# Reading a Binder Interface, Swap by Swap

The target is a DUF1508 domain-containing protein from Sporomusaceae.

Target sequence: MWELFDGDGFEEVYLTSGEWDVSTGKHRLKIRIVADRNNKHYYSISANHNERAPMQVSRRGYQSAEQALEQAVREIKLQYK

Starting binder, a 77-residue minibinder: MNYPLIIDMDIEVPPELYRALERALRRARTLEDMIRVAIRFLRRVARATGLDLVYSAVLTPDGIRIIVRRRRRRRHQ

Co-folded model of the target and the binder:
Amino acid sequence: MWELFDGDGFEEVYLTSGEWDVSTGKHRLKIRIVADRNNKHYYSISANHNERAPMQVSRRGYQSAEQALEQAVREIKLQYK
Amino acid sequence: MNYPLIIDMDIEVPPELYRALERALRRARTLEDMIRVAIRFLRRVARATGLDLVYSAVLTPDGIRIIVRRRRRRRHQ
């Protein structure tokens, strides 16, 4: 599957493994967990609205989707009270 | 075609390339087939327009979304 994207200008290829809609009462957020070809997992947190930019993922990759999700939740608790 | 294919691009494409894409998608039987068809289409778009294109892809179990951008020229110092 990943090999299909080799050699053709594909700079970022992710497989989505999970999405969650989360409400904090003050914010409506979407968490997306994705994986790259090296089995590193990343999270993306979108605060509501019509985002049209490329998906922005966490700077750090994690060993598992669960670890990435745990970090996404921790970030939400710190930044979106 | 049984799988959603979404290609986000703001590029004027010759109509014959869209027709060729549609014909090829009717023959695609798997997600992998559809991805191969999409990549061929993007190669043809790049060739027809002369643009230097780059892509980002996000796959789901059901389909794929591809964002097409023009490569930014590197500054030489």

Structures and outcomes alike are computed by a predictive model, not measured in an assay, so whether any of these designs really binds is unknown.

## Helix 2 against Leu4 and Phe5

The first variant makes one swap in the binder's second helix, I35V. Its predicted affinity is about the same as the starting design's, so the baseline keeps Ile35. In the baseline, Ile35 lies against target Leu4 and Phe5, and Val35 still reaches both. Both side chains are greasy and differ by a single carbon, which probably explains why so little changes.

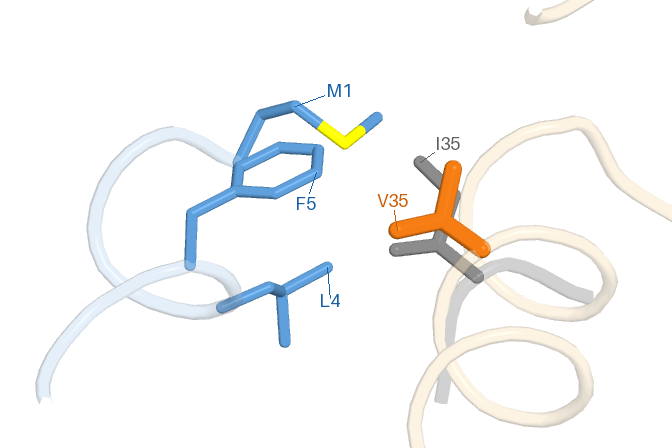
Close-up of I35V, with the old side chain in gray, the new one in orange and target residues Met1, Leu4 and Phe5 in blue. Dashes in these pictures mark polar contacts in a single prediction; the description keeps to bonds found in a majority of the models.

## Strand 2 beside the target's edge strand

The next variant combines A57L, V58Q and R69Q, and is predicted to bind far more weakly. The baseline is unchanged. Ala57 sits in the binder's second strand, touching target Phe10 and Val13 while its backbone hydrogen-bonds with Glu12 and Tyr14. Val58 rests on target Met55, and Arg69, on strand 3, forms a salt bridge with target Glu11. The model finds no reliable placement for this variant, so its new contacts cannot be read. Nor can the loss be divided among the three swaps.

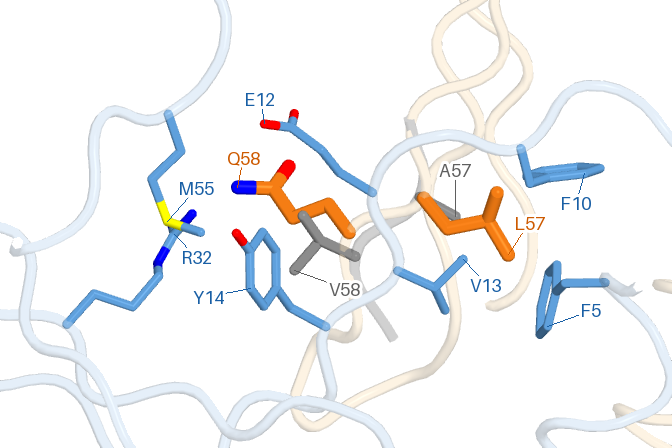
Close-up of A57L and V58Q, with the variant laid onto the earlier design's pose and target residues Phe5, Phe10, Glu12, Val13, Tyr14, Arg32 and Met55 drawn.

A57L is then tried alone. It too is predicted to bind far more weakly, and the baseline keeps Ala57. This variant isolates the swap: leucine at 57 is enough for a large loss by itself. Again the predicted placement is unreliable, but a plausible reading is that the bulkier side chain does not fit where alanine sits close to Phe10 and Val13.

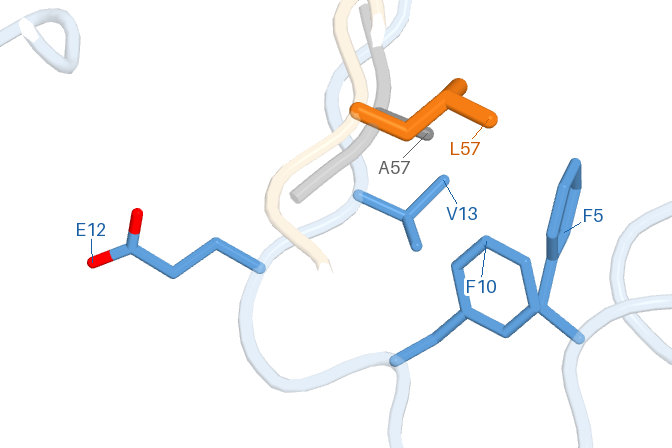
Close-up of A57L, with target residues Phe5, Phe10, Glu12 and Val13 drawn.

The following variant brings D8E, A46R and S56K together. It is predicted to bind better, and all three swaps pass into the baseline. On strand 2, Ser56 hydrogen-bonds to target Glu12; Lys56 instead forms a salt bridge with Glu12 and a side-chain hydrogen bond to the backbone of Met55. On helix 2, Ala46 has no steady contact, whereas Arg46 hydrogen-bonds to the backbone of target Asp8. Glu8, on strand 1, makes only marginal contact with target Glu51 and Arg52. A positive charge facing Glu12 likely helps, though the swaps are not separated.

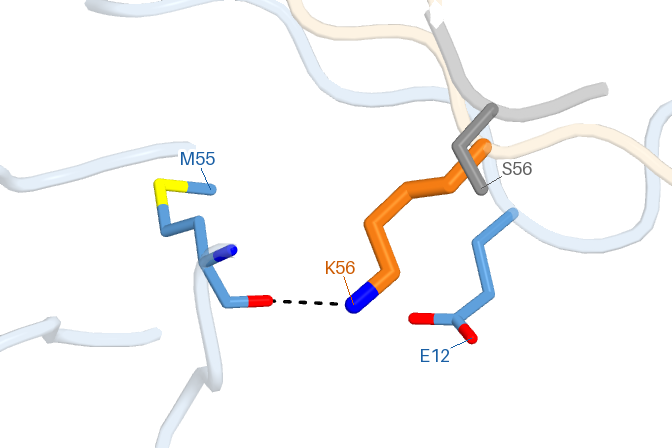
Close-up of S56K, with target residues Glu12 and Met55 drawn.

Next come A57S, L59F and I66R. This variant is predicted to bind far more weakly, and none of its swaps is kept. In the baseline, Leu59 touches target Met1, Phe5 and Leu15 while its backbone pairs with Tyr14 and Thr16, and Ile66 on strand 3 rests on target Phe10. The variant has no dependable placement. Putting a charged arginine where isoleucine meets Phe10 may be costly, but the other two swaps could be to blame as well.

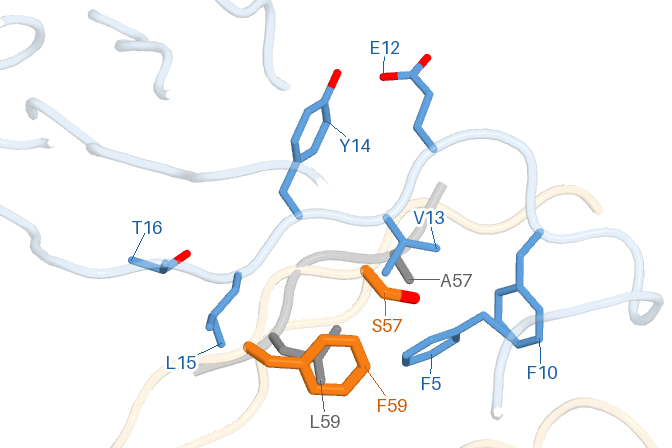
Close-up of L59F and A57S, with target residues Phe5, Phe10, Glu12, Val13, Tyr14, Leu15 and Thr16 drawn.

## The charged end of helix 2

Attention returns to helix 2 with L42M and R43I. Together they are predicted to bind worse, and the baseline stays put. Leu42 only grazes target Phe10, and so does Met42. Arg43 makes a salt bridge with target Asp8; Ile43 still touches Asp8 but has no charge to offer it. That lost charge pairing is the likelier cause, although L42M is not tested separately.

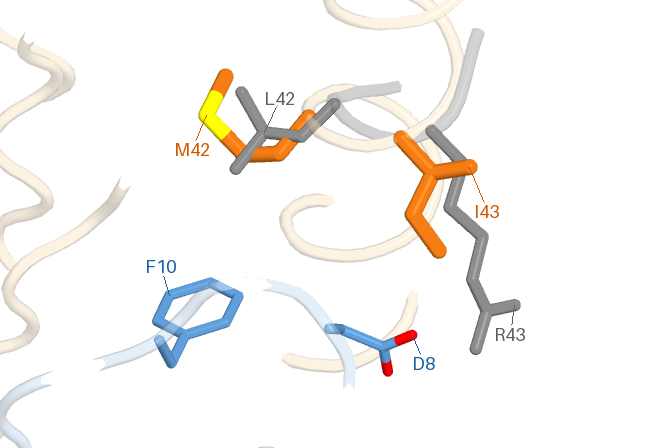
Close-up of R43I and L42M, with target residues Asp8 and Phe10 drawn.

## Position 59 on strand 2

L59V is a single swap, and its predicted affinity increases. Val59 joins the baseline. It gives up the old contact with target Met1 but keeps Phe5 and Leu15, along with the backbone hydrogen bonds to Tyr14 and Thr16. Nearby, binder Val58 gains contact with target Tyr14 and Ala53, while Lys56 loses its salt bridge with Glu12. With gains and losses on both sides, the contacts do not settle the reason; the smaller side chain may simply fit better.

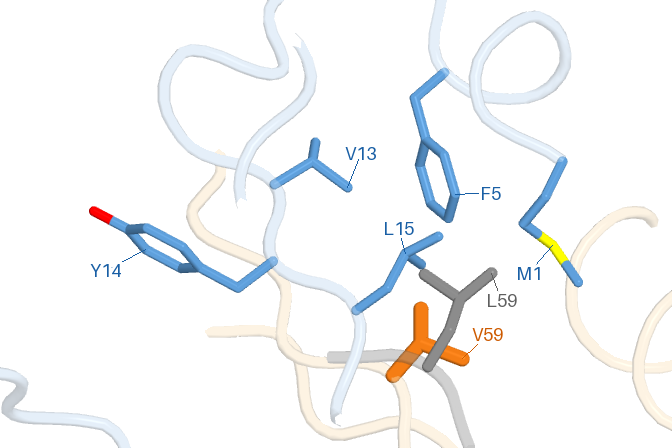
Close-up of L59V, with target residues Met1, Phe5, Val13, Tyr14 and Leu15 drawn.

## The rim around Arg52 and Met55

Three swaps arrive together here: E8F, R65A and I67E. The variant is predicted to bind more tightly, and all three carry forward. Glu8 has no steady contact, while Phe8 lies across target Glu51, Arg52 and Met55. On strand 3, Ile67 touches Met55, and its replacement Glu67 forms a salt bridge with Arg52. Arg65 gives up a salt bridge with Glu51 and a side-chain hydrogen bond to the backbone of Ala53, leaving Ala65 with only a light touch on Met55. The new aromatic surface and the charge pairing with Arg52 plausibly outweigh that loss, but their shares are unknown.

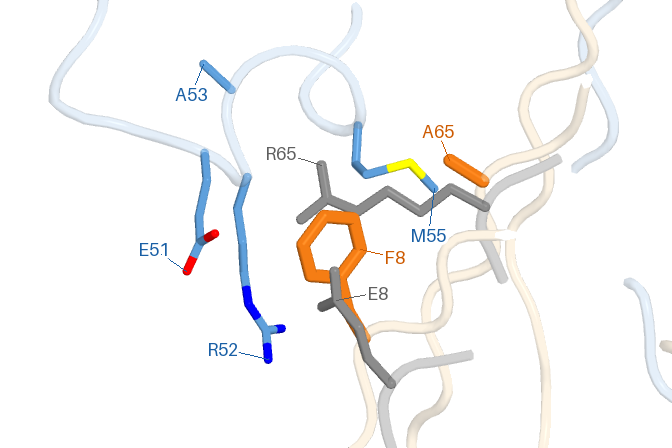
Close-up of R65A and E8F, with target residues Glu51, Arg52, Ala53 and Met55 drawn.

The same rim is altered by F8P, combined with R43I and L53K. Predicted affinity decreases by a large margin, and the baseline keeps its residues. Pro8 touches target Pro54 instead of the three residues Phe8 covers. Ile43 loses the salt bridge with Asp8, Lys53 grazes Gly9 just as Leu53 does, and the unchanged Glu67 loses its salt bridge with Arg52. Less aromatic surface and fewer charge pairs fit the result, without showing which swap matters most.

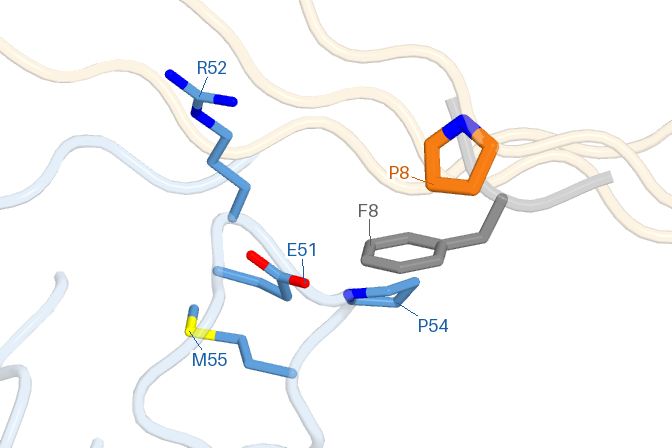
Close-up of F8P, with target residues Glu51, Arg52, Pro54 and Met55 drawn.

## Valine 58 and its neighbors

V58A, T60Y and E67P form the next variant, which is predicted to bind far worse. The baseline does not move. Val58 touches target Tyr14 and Met55; the smaller Ala58 keeps only Met55. Thr60, which brushes Thr16, Glu19 and Arg32, becomes a tyrosine resting on Thr16. Pro67 cannot form the salt bridge that Glu67 makes with Arg52. Losing that charge is a reasonable suspect, but not an isolated one.

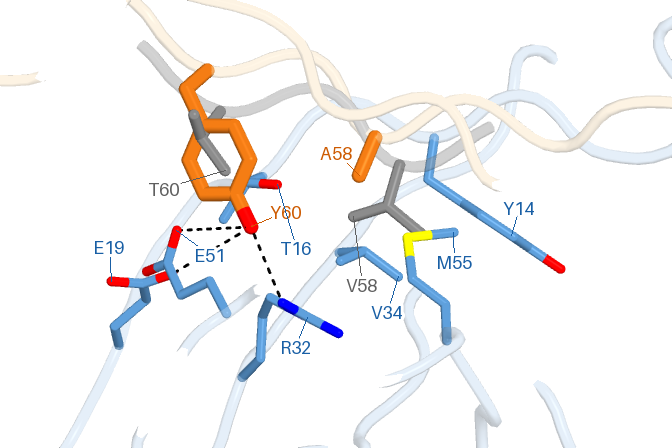
Close-up of V58A and T60Y, with target residues Tyr14, Thr16, Glu19, Arg32, Val34, Glu51 and Met55 drawn.

Another trio follows: R46T, V58W and T60N. It also is predicted to bind far more weakly, so the baseline stands. Trp58 still touches Tyr14 and Met55, and Asn60 even gains a hydrogen bond to Thr16. Thr46, however, loses the hydrogen bond from Arg46 to the backbone of Asp8, and the unchanged Lys56 loses its contacts with Met55. Tryptophan's bulk may disturb its surroundings, though the swaps remain entangled.

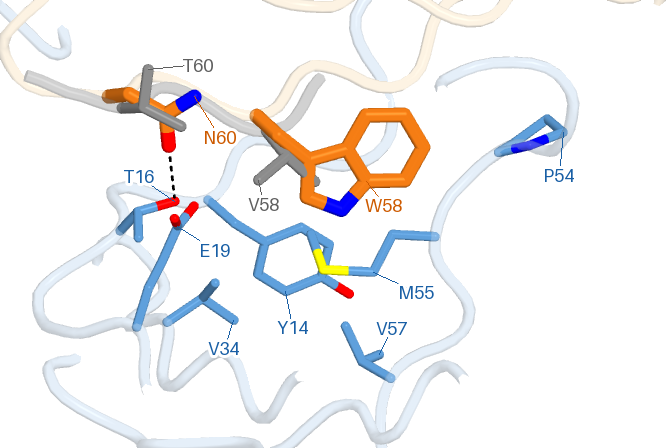
Close-up of V58W and T60N, with target residues Tyr14, Thr16, Glu19, Val34, Pro54, Met55 and Val57 drawn.

M1N and T60S are tried as a pair. The variant is predicted to bind better, and both swaps enter the baseline. Residue 1 has no steady contact before or after, and Ser60 only skims Thr16. Elsewhere, Lys56 regains its salt bridge with target Glu12 and Ile39 touches Phe5. Neither swapped residue's own contacts explain the gain.

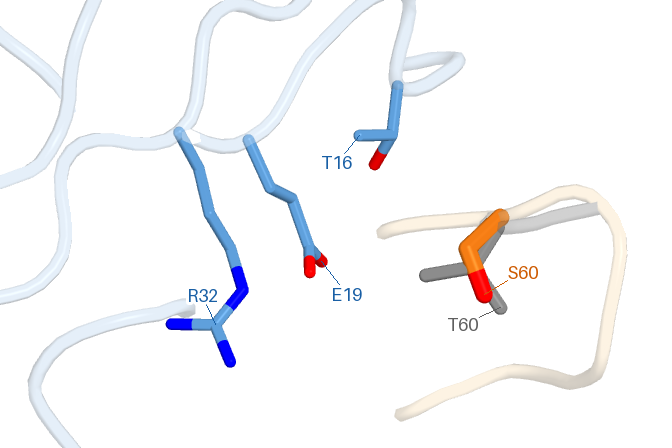
Close-up of T60S, with target residues Thr16, Glu19 and Arg32 drawn.

V58I comes with R72G, and predicted affinity hardly shifts. The baseline keeps Val58 and Arg72. Ile58 still touches Tyr14 and Met55, as expected for a similar greasy side chain, and residue 72 makes no steady contact in either form. Glu67 loses its salt bridge with Arg52, yet the overall prediction barely responds.

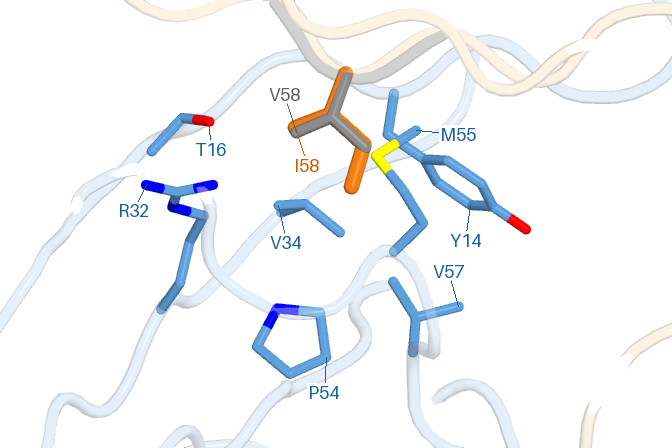
Close-up of V58I, with target residues Tyr14, Thr16, Arg32, Val34, Pro54, Met55 and Val57 drawn.

## Tyr55 over the Asp8 to Phe10 loop

Y55M is tested alone and is predicted to bind worse; Tyr55 remains in the baseline. Tyrosine covers target Asp8, Gly9 and Phe10. Methionine keeps Gly9, Phe10 and the backbone hydrogen bonds with Gly9 and Glu11, but loses Asp8. Since the backbone pairing survives, the missing aromatic ring is the likely cost.

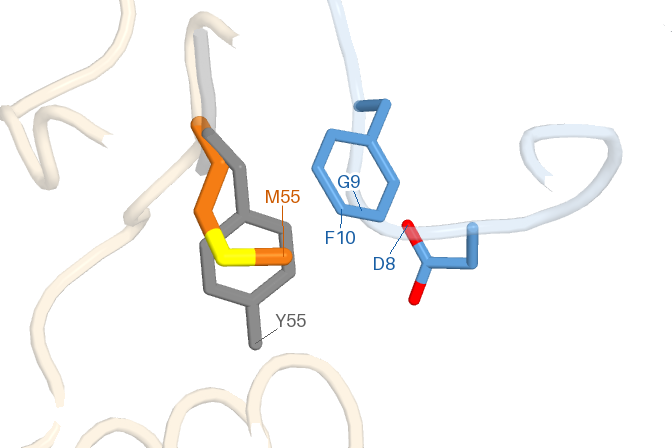
Close-up of Y55M, with target residues Asp8, Gly9 and Phe10 drawn.

The same position changes again in R43I, Y55V and K56F. This variant is predicted to bind far more weakly, and the baseline is retained. The swaps remove both charges that face target Asp8 and Glu12, as well as the tyrosine ring. Those losses are consistent with the drop, but the variant's placement is too uncertain to show its new contacts or to rank the causes.

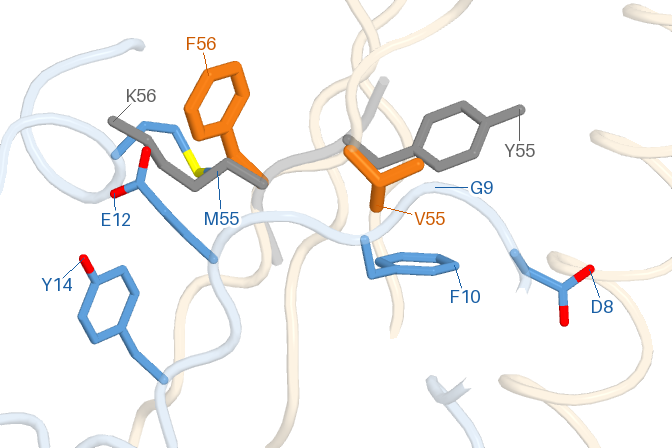
Close-up of Y55V and K56F, with the variant laid onto the earlier design's pose and target residues Asp8, Gly9, Phe10, Glu12, Tyr14 and Met55 drawn.

## The C-terminal tail

H76N alters the tail, and its predicted affinity is essentially level with the baseline, which keeps His76. Neither side chain has a steady contact with the target, so a flat response is unsurprising.

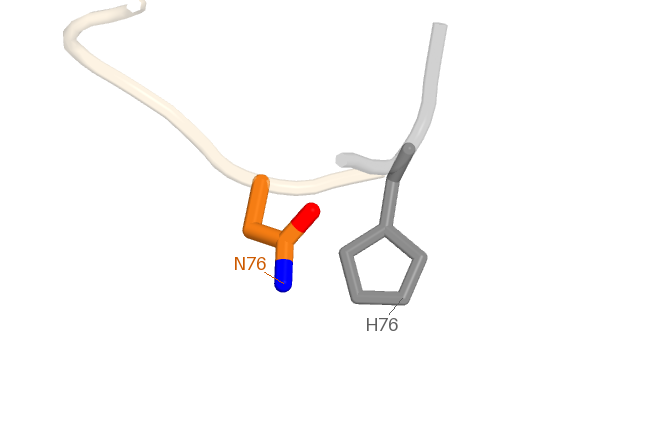
Close-up of H76N, with the old binder laid onto the new pose and no target residue close enough to be drawn.

The best design is therefore the baseline that already carries M1N and T60S. It is predicted to bind far better than the starting binder, from which it differs by M1N, D8F, A46R, S56K, L59V, T60S, R65A and I67E.

Final binder: NNYPLIIFMDIEVPPELYRALERALRRARTLEDMIRVAIRFLRRVRRATGLDLVYKAVVSPDGIAIEVRRRRRRRHQ

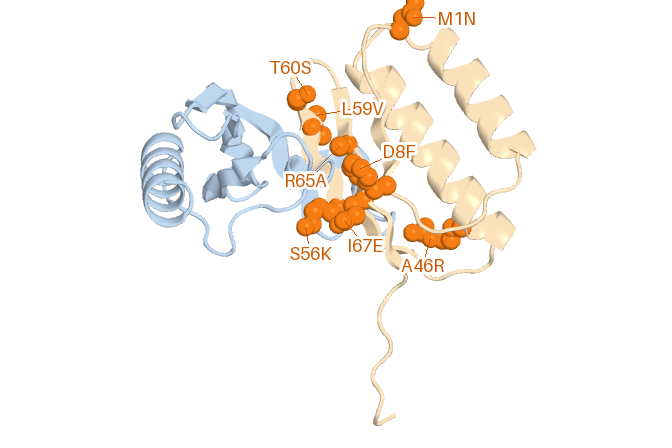
The whole final complex, with the target in pale blue, the binder in pale orange and the side chains that differ from the start shown as orange spheres.

## What this target wants from a binder

The predictions favor a strand that pairs with target residues Gly9 to Thr16, backed by a greasy helix face. On that strand, keep position 57 small: leucine alone causes a large predicted loss. Valine is preferred to leucine at 59, and tyrosine to methionine at 55. At 58, valine works and isoleucine looks equivalent, while alanine, glutamine and tryptophan appear only in combinations that lose heavily.

On the helix, Ile35 and Val35 both satisfy Leu4 and Phe5. Arg43 suits Asp8; replacing it with isoleucine accompanies a loss every time, though never alone. Lys56 facing Glu12, and Arg46 reaching the backbone of Asp8, come in with a favorable group, so their separate worth is unproven.

At the rim, an aromatic residue at 8 and an acid at 67 suit Arg52 and its surroundings, again as part of a group. Proline at either position is best avoided, with the same doubt. Finally, expect little from swaps such as H76N that sit away from the target, but remember that M1N and T60S bring a predicted gain their own contacts do not explain.